The target was the flagellar protein FliT from Spongiibacter.

Target sequence: MSIMNFRYQDVMSPRQRELKSLLDLSEQVLSFAELGDWGSAVKLQRHRRASMEEFFAQGCSAGESEQVASVIKYILDIDQQVSDVLYGYRNKLVQESGLASRNIRQLDNYISNSL

Starting nanobody, numbered sequentially along its chain: QVQLQESGGGLVQPGGSLRLSCAASGDNIIINSAGWYRQAPGHQRELVAVKLPDGDEIYTESVKGRFTISRDNARKMVYLQMNSLKPEDTAVYYCNAKIRGRGASSGGSDEYWGQGTQVTVSS

All structures and binding effects described here were computed, not measured.

## Variant 1: Ser109 to Ala

Ser109, in the binder's CDR3 loop, only grazed target Glu54 and was mutated to Ala. Predicted binding was reduced relative to the starting design, which remained the baseline. The variant could not be placed reliably on the target, and so faint an original contact did not explain the loss.

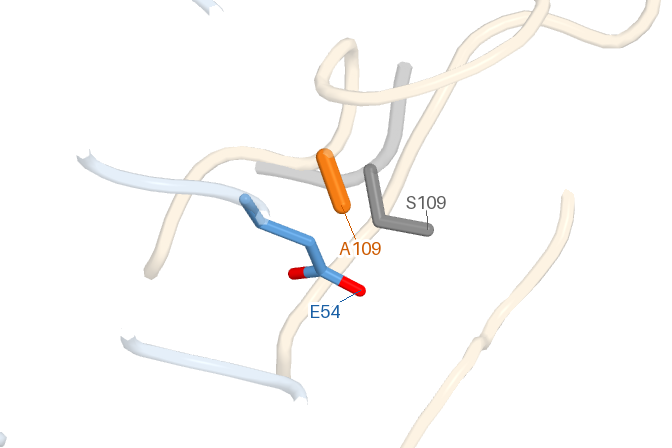
Ser109 to Ala near target Glu54, with the old side chain gray, the new one orange and the target blue. Throughout, dashed lines are the polar contacts of just the one model drawn; the text goes by what most predictions agree on, which may be fewer bonds.

## Variant 2: Asp56 to Asn

In CDR2, binder Asp56 lay against target Lys43 and was changed to Asn. This reduced predicted binding, and no dependable pose emerged. Asn is similar in shape but neutral, so the negative charge probably mattered beside the lysine.

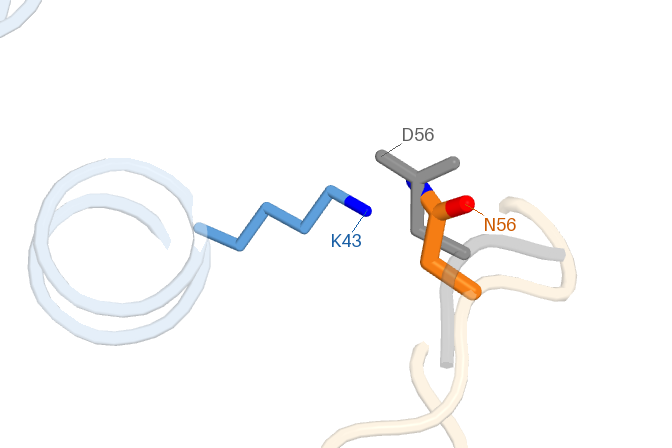
Asp56 to Asn beside target Lys43.

## Variant 3: Asp110 to Thr

Binder Asp110 in CDR3, close to the likewise negative target Glu18, became Thr. Predicted binding improved, and this variant became the baseline. Thr110 hardly touched Glu18, suggesting that the benefit came from removing repulsion.

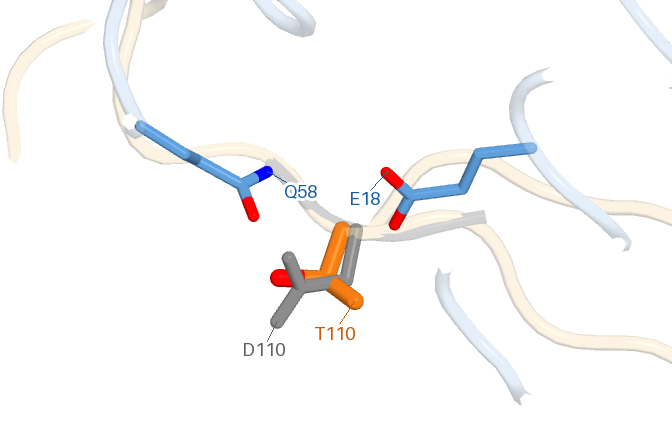
Asp110 to Thr with target Glu18 and Gln58.

## Variant 4: Ser33 to Glu

Ser33 in the binder's CDR1, which brushed target His47, was mutated to Glu. Predicted binding was greatly reduced. There was no reliable pose to inspect, but a longer, charged side chain may have been hard to accommodate here.

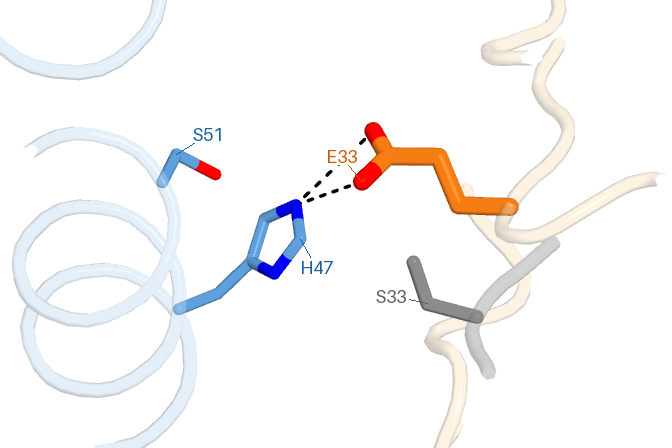
Ser33 to Glu near target His47 and Ser51.

## Variant 5: Lys98 to Ile

Binder Lys98 in CDR3 made a hydrogen bond to target Ser51 and a salt bridge with target Glu54. Changing it to Ile sharply reduced predicted binding and left the pose uncertain. The branched, nonpolar Ile side chain cannot form hydrogen bonds, which probably made it a poor match for this polar patch.

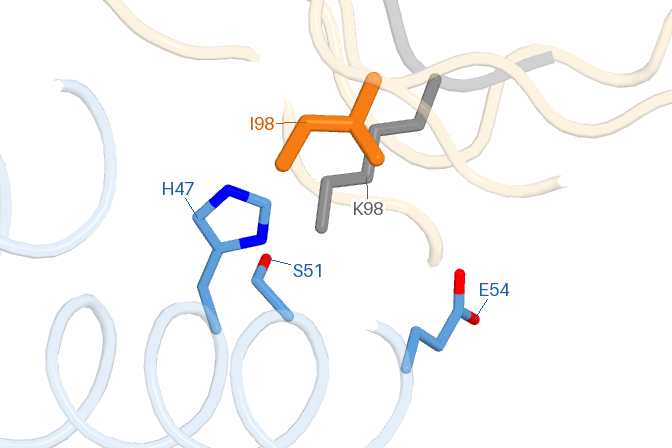
Lys98 to Ile with target His47, Ser51 and Glu54.

## Variant 6: Asp56 to Lys

Binder Asp56, resting against target Lys43, was mutated to Lys. A large reduction in predicted binding followed, with no convincing placement. The reversed charge was probably repelled by target Lys43 and nearby Arg46.

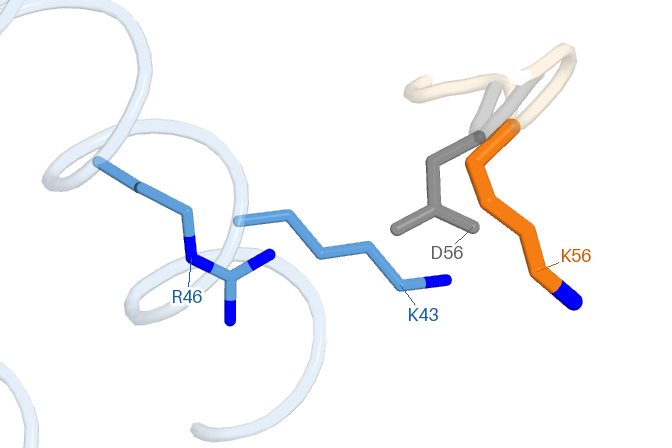
Asp56 to Lys, overlaid on the baseline pose, with target Lys43 and Arg46.

## Variant 7: Leu52 to Arg

Leu52 in the binder's CDR2 leaned on target His47 and was replaced by Arg. Predicted binding was reduced, and the complex could not be modelled with confidence. A long, positive side chain likely suited this basic stretch of the target less than a compact hydrophobic one.

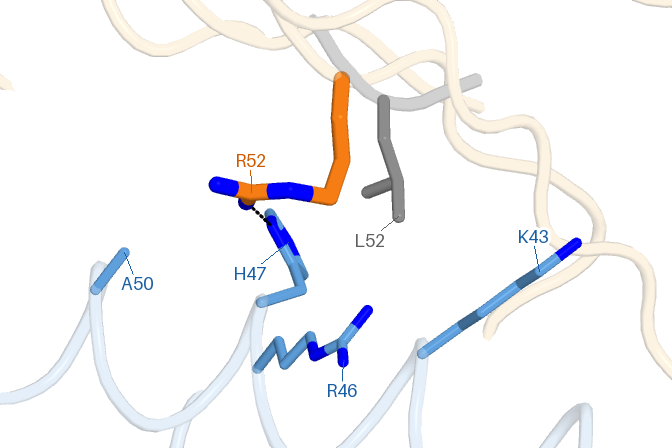
Leu52 to Arg among target Lys43, Arg46, His47 and Ala50.

## Variant 8: Glu111 to Asp

Binder Glu111 in CDR3, hydrogen-bonded to target Ser21, was shortened to Asp. The mutation reduced predicted binding. Asp111 kept that bond and nestled against Ser21, but sat near the negative target Asp24. Elsewhere, binder Thr110 reached target Pro14, while binder Gln44 lost its contacts with target Arg7 and Tyr8. Repulsion or those losses may have been responsible.

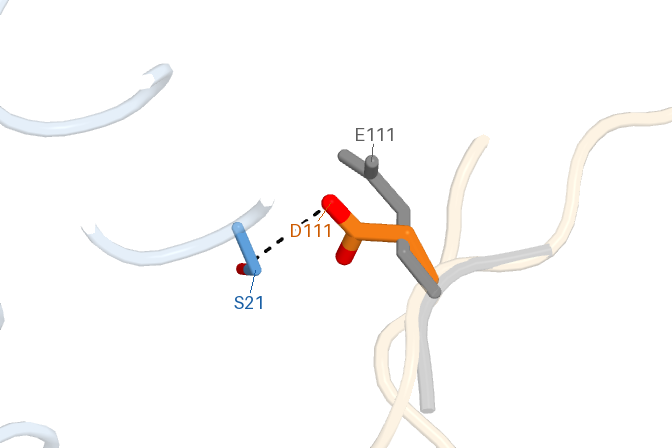
Glu111 to Asp beside target Ser21, with the old binder overlaid on the new pose.

## Variant 9: Lys98 to Glu

Binder Lys98, the partner of target Ser51 and Glu54, was mutated to Glu. Predicted binding improved, and the mutation joined Thr110 in the baseline.

The pose shifted, with Glu98 lying against target His47 and hydrogen-bonding to it. Binder Leu47 gained contact with target Phe32, binder Pro53 met target His47, and the backbone of binder Glu57 bonded to target Lys43. Binder Gln44 let go of target Arg7 and Tyr8, so those contacts were apparently dispensable. Together with the Ile result, this suggested that position 98 needed a hydrogen-bonding side chain more than the original salt bridge.

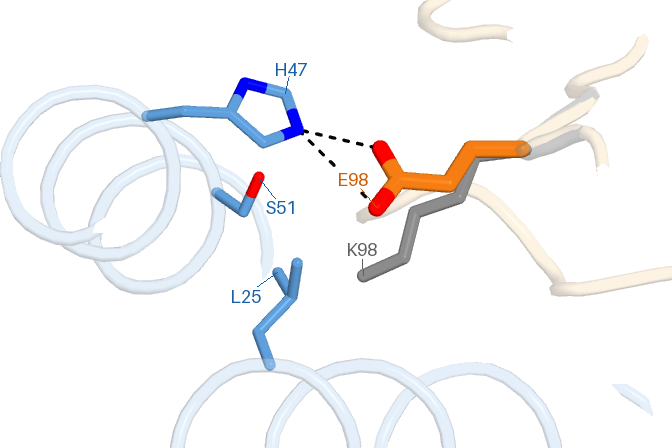
Lys98 to Glu with target Leu25, His47 and Ser51, the old binder overlaid on the new pose.

## Variant 10: Ser109 to Ala

Binder Ser109, now skimming target Glu18 and Ser21, was again changed to Ala. Predicted binding was essentially unchanged, and the baseline kept Ser. Ala109 still grazed Glu18. Target Glu54 gained a salt bridge with binder Arg100 but lost its backbone bond to binder Gly107, and binder Glu111 eased off target Asp24. These changes may have cancelled out. The contrast with variant 1 showed that a mutation's effect could depend on the surrounding design.

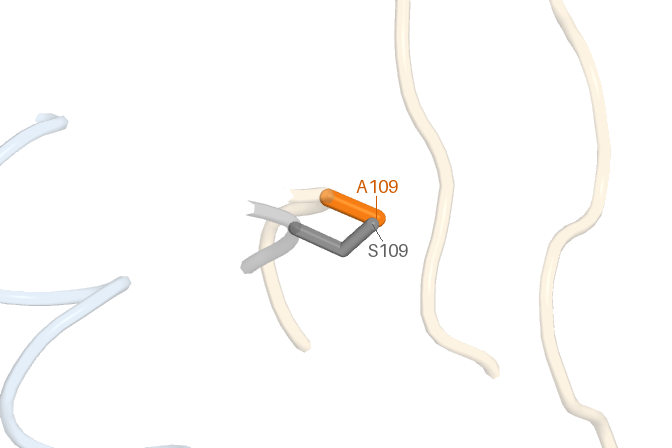
Ser109 to Ala, with no target residue near enough to draw.

## Variant 11: Asp56 to Lys

Binder Asp56 now formed a salt bridge with target Arg46 as well as touching target Lys43. With Lys in its place, predicted binding was greatly reduced, and no trustworthy pose was found. The likely cause was a positive charge facing positive target residues.

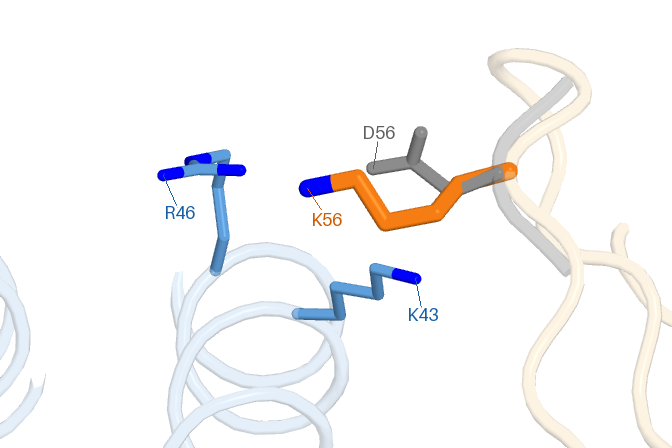
Asp56 to Lys near target Lys43 and Arg46, overlaid on the baseline pose.

## Variant 12: Gly108 to Glu

Binder Gly108 in CDR3 lightly touched target Glu18, Glu54, Phe55 and Gln58. Mutating it to Glu reduced predicted binding. Glu108 settled against Gln58, but binder Leu47 and Glu98 lost their packing with target Phe32 and His47, respectively, and binder Gly107 lost its backbone bond to target Glu54. Added bulk and negative charge near the target's glutamates may have disturbed the fit.

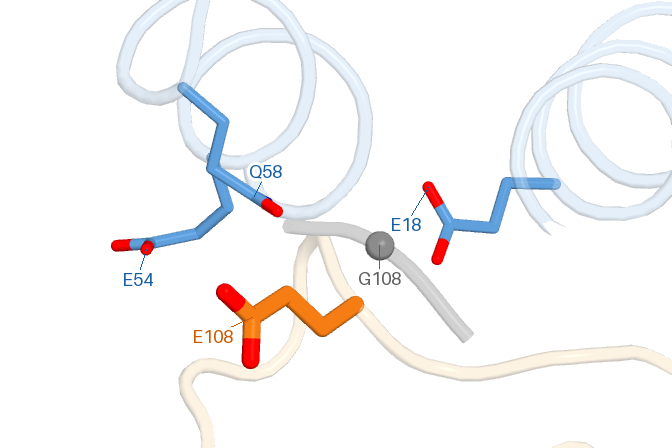
Gly108 to Glu with target Glu18, Glu54 and Gln58.

## Variant 13: Asp56 to Asn

Binder Asp56, engaged with target Lys43 and Arg46, was mutated to Asn. Predicted binding was strongly reduced, and the placement was unreliable. Neutral Asn cannot form the salt bridge with Arg46, which may explain why the loss was larger than in variant 2, before that bridge had appeared.

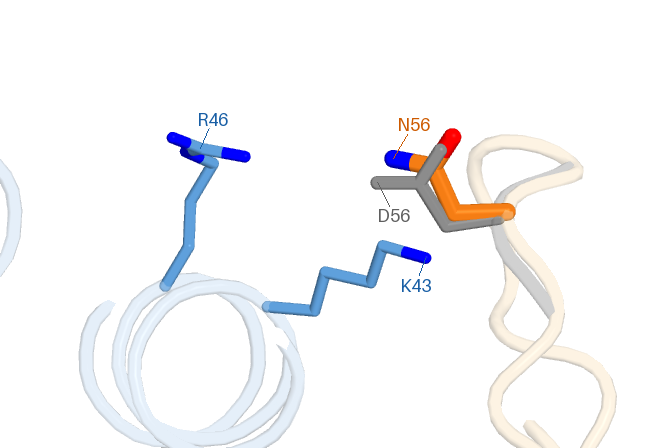
Asp56 to Asn, overlaid on the baseline pose, with target Lys43 and Arg46.

## Variant 14: Leu52 to Tyr

Tyr replaced binder Leu52, which sat against target Lys43 and His47. The result was reduced predicted binding. Tyr52 still touched His47, and binder Asp56 gained a hydrogen bond to it, but binder Pro53 and Glu98 lost their hold on that histidine. The larger ring probably crowded them out.

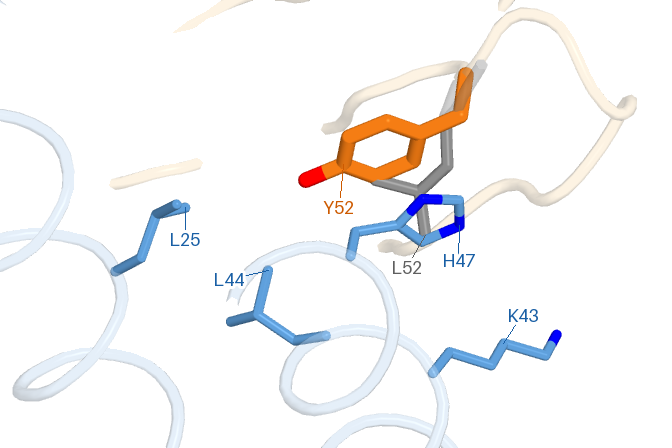
Leu52 to Tyr among target Leu25, Lys43, Leu44 and His47.

## Variant 15: Gly107 to Tyr

Binder Gly107 in CDR3, whose backbone hydrogen-bonded to that of target Glu54, became Tyr. This left predicted binding about the same, and the mutation was not kept. Tyr107 rested on target Gln58 instead, apparently an even trade.

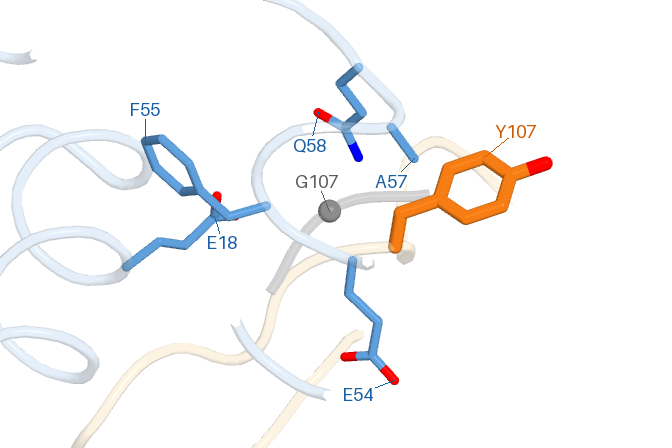
Gly107 to Tyr with target Glu18, Glu54, Phe55, Ala57 and Gln58.

## Variant 16: Gly107 to Pro

Binder Gly107, with its backbone bond to target Glu54, was next mutated to Pro. Predicted binding was effectively unchanged, so the baseline stood. Pro107 lay against target Glu54 and Gln58, and binder Ser106 hydrogen-bonded to Gln58, while binder Glu111 lost its packing with target Asp24. New contacts again seemed to offset lost ones.

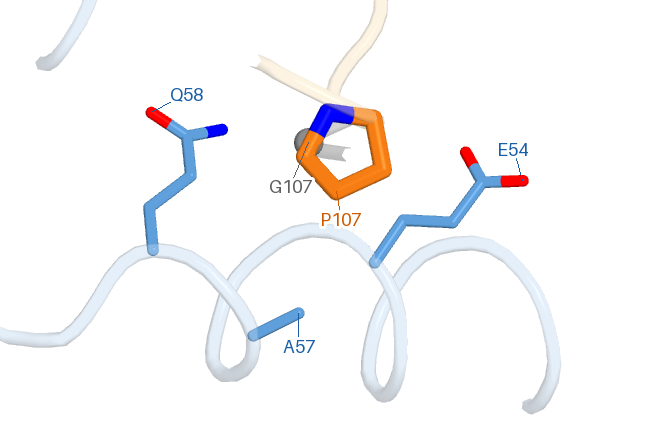
Gly107 to Pro with target Glu54, Ala57 and Gln58, the old binder overlaid on the new pose.

## Variant 17: Tyr112 to Trp

Binder Tyr112 in CDR3, only just in reach of target Arg17, was mutated to Trp. Predicted binding improved greatly, making this the new baseline. Trp112 packed against Arg17, and the backbone of binder Glu111 hydrogen-bonded to that arginine's backbone. Binder Thr110 also met target Pro14, and binder Glu98 gained a hydrogen bond to target Ser21. The broader ring probably offered the arginine a better surface and helped seat the neighbouring loop.

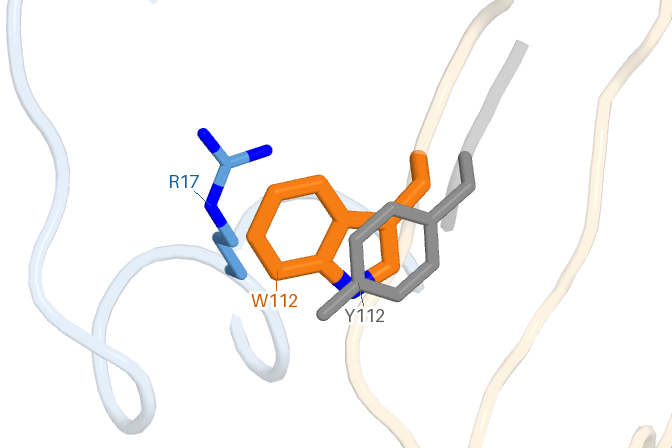
Tyr112 to Trp beside target Arg17.

## Variant 18: Thr110 to Asp

Binder Thr110, now touching target Pro14 and Arg17, was returned to Asp. Predicted binding was reduced, so Thr stayed. Asp110 formed a salt bridge with Arg17, but it also pressed against target Glu18 and no longer packed on Pro14, and binder Glu111 lost a backbone hydrogen bond to Arg17. The nearby like charge and the lost contacts probably outweighed the new bridge.

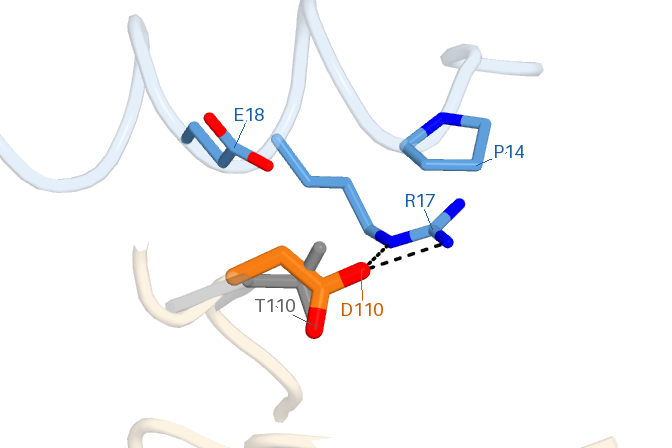
Thr110 to Asp with target Pro14, Arg17 and Glu18.

## The resulting design

Variant 17 was the best overall, combining Asp110 to Thr, Lys98 to Glu and Tyr112 to Trp. Its predicted binding was greatly improved over the start, and its interface was modelled with confidence.

Final sequence: QVQLQESGGGLVQPGGSLRLSCAASGDNIIINSAGWYRQAPGHQRELVAVKLPDGDEIYTESVKGRFTISRDNARKMVYLQMNSLKPEDTAVYYCNAEIRGRGASSGGSTEWWGQGTQVTVSS

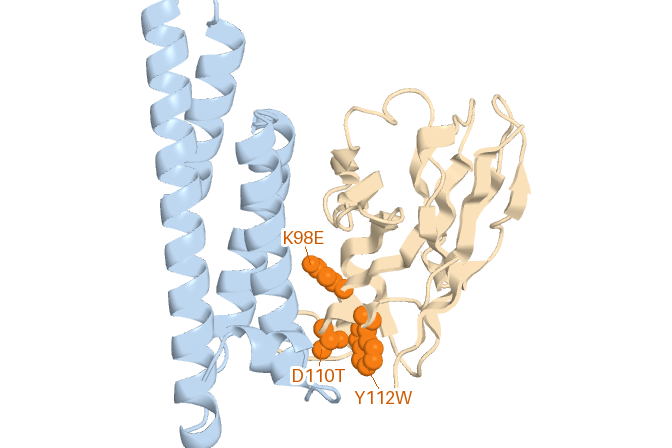
The final complex, with the target pale blue, the binder pale orange and the mutated side chains as orange spheres.

## What FliT wanted from a binder

Around target Gln28, Phe32, Lys43, Leu44 and His47, the predictions favored a hydrophobic surface made of binder Leu47, Leu52, Pro53 and Ile58. Only Leu52 was varied, and it outperformed Arg and Tyr. They strongly favored negative Asp at binder position 56, facing target Lys43 and Arg46, with binder Asp54 also bridging to Arg46.

In CDR3, the predictions favored hydrogen-bonding Glu at 98 for target His47 and Ser21, neutral Thr at 110, and a broad Trp ring at 112 for target Arg17. Glu was preferred to the shorter Asp at 111 and ended up paired with target Lys20, while binder Arg100 paired with target Glu54. Binder position 107 tolerated both Tyr and Pro.

The changes to avoid in the binder, on these predictions, were neutralizing or reversing Asp56, enlarging Leu52, placing nonpolar Ile at 98, and putting acidic side chains at 33, 108 or 110.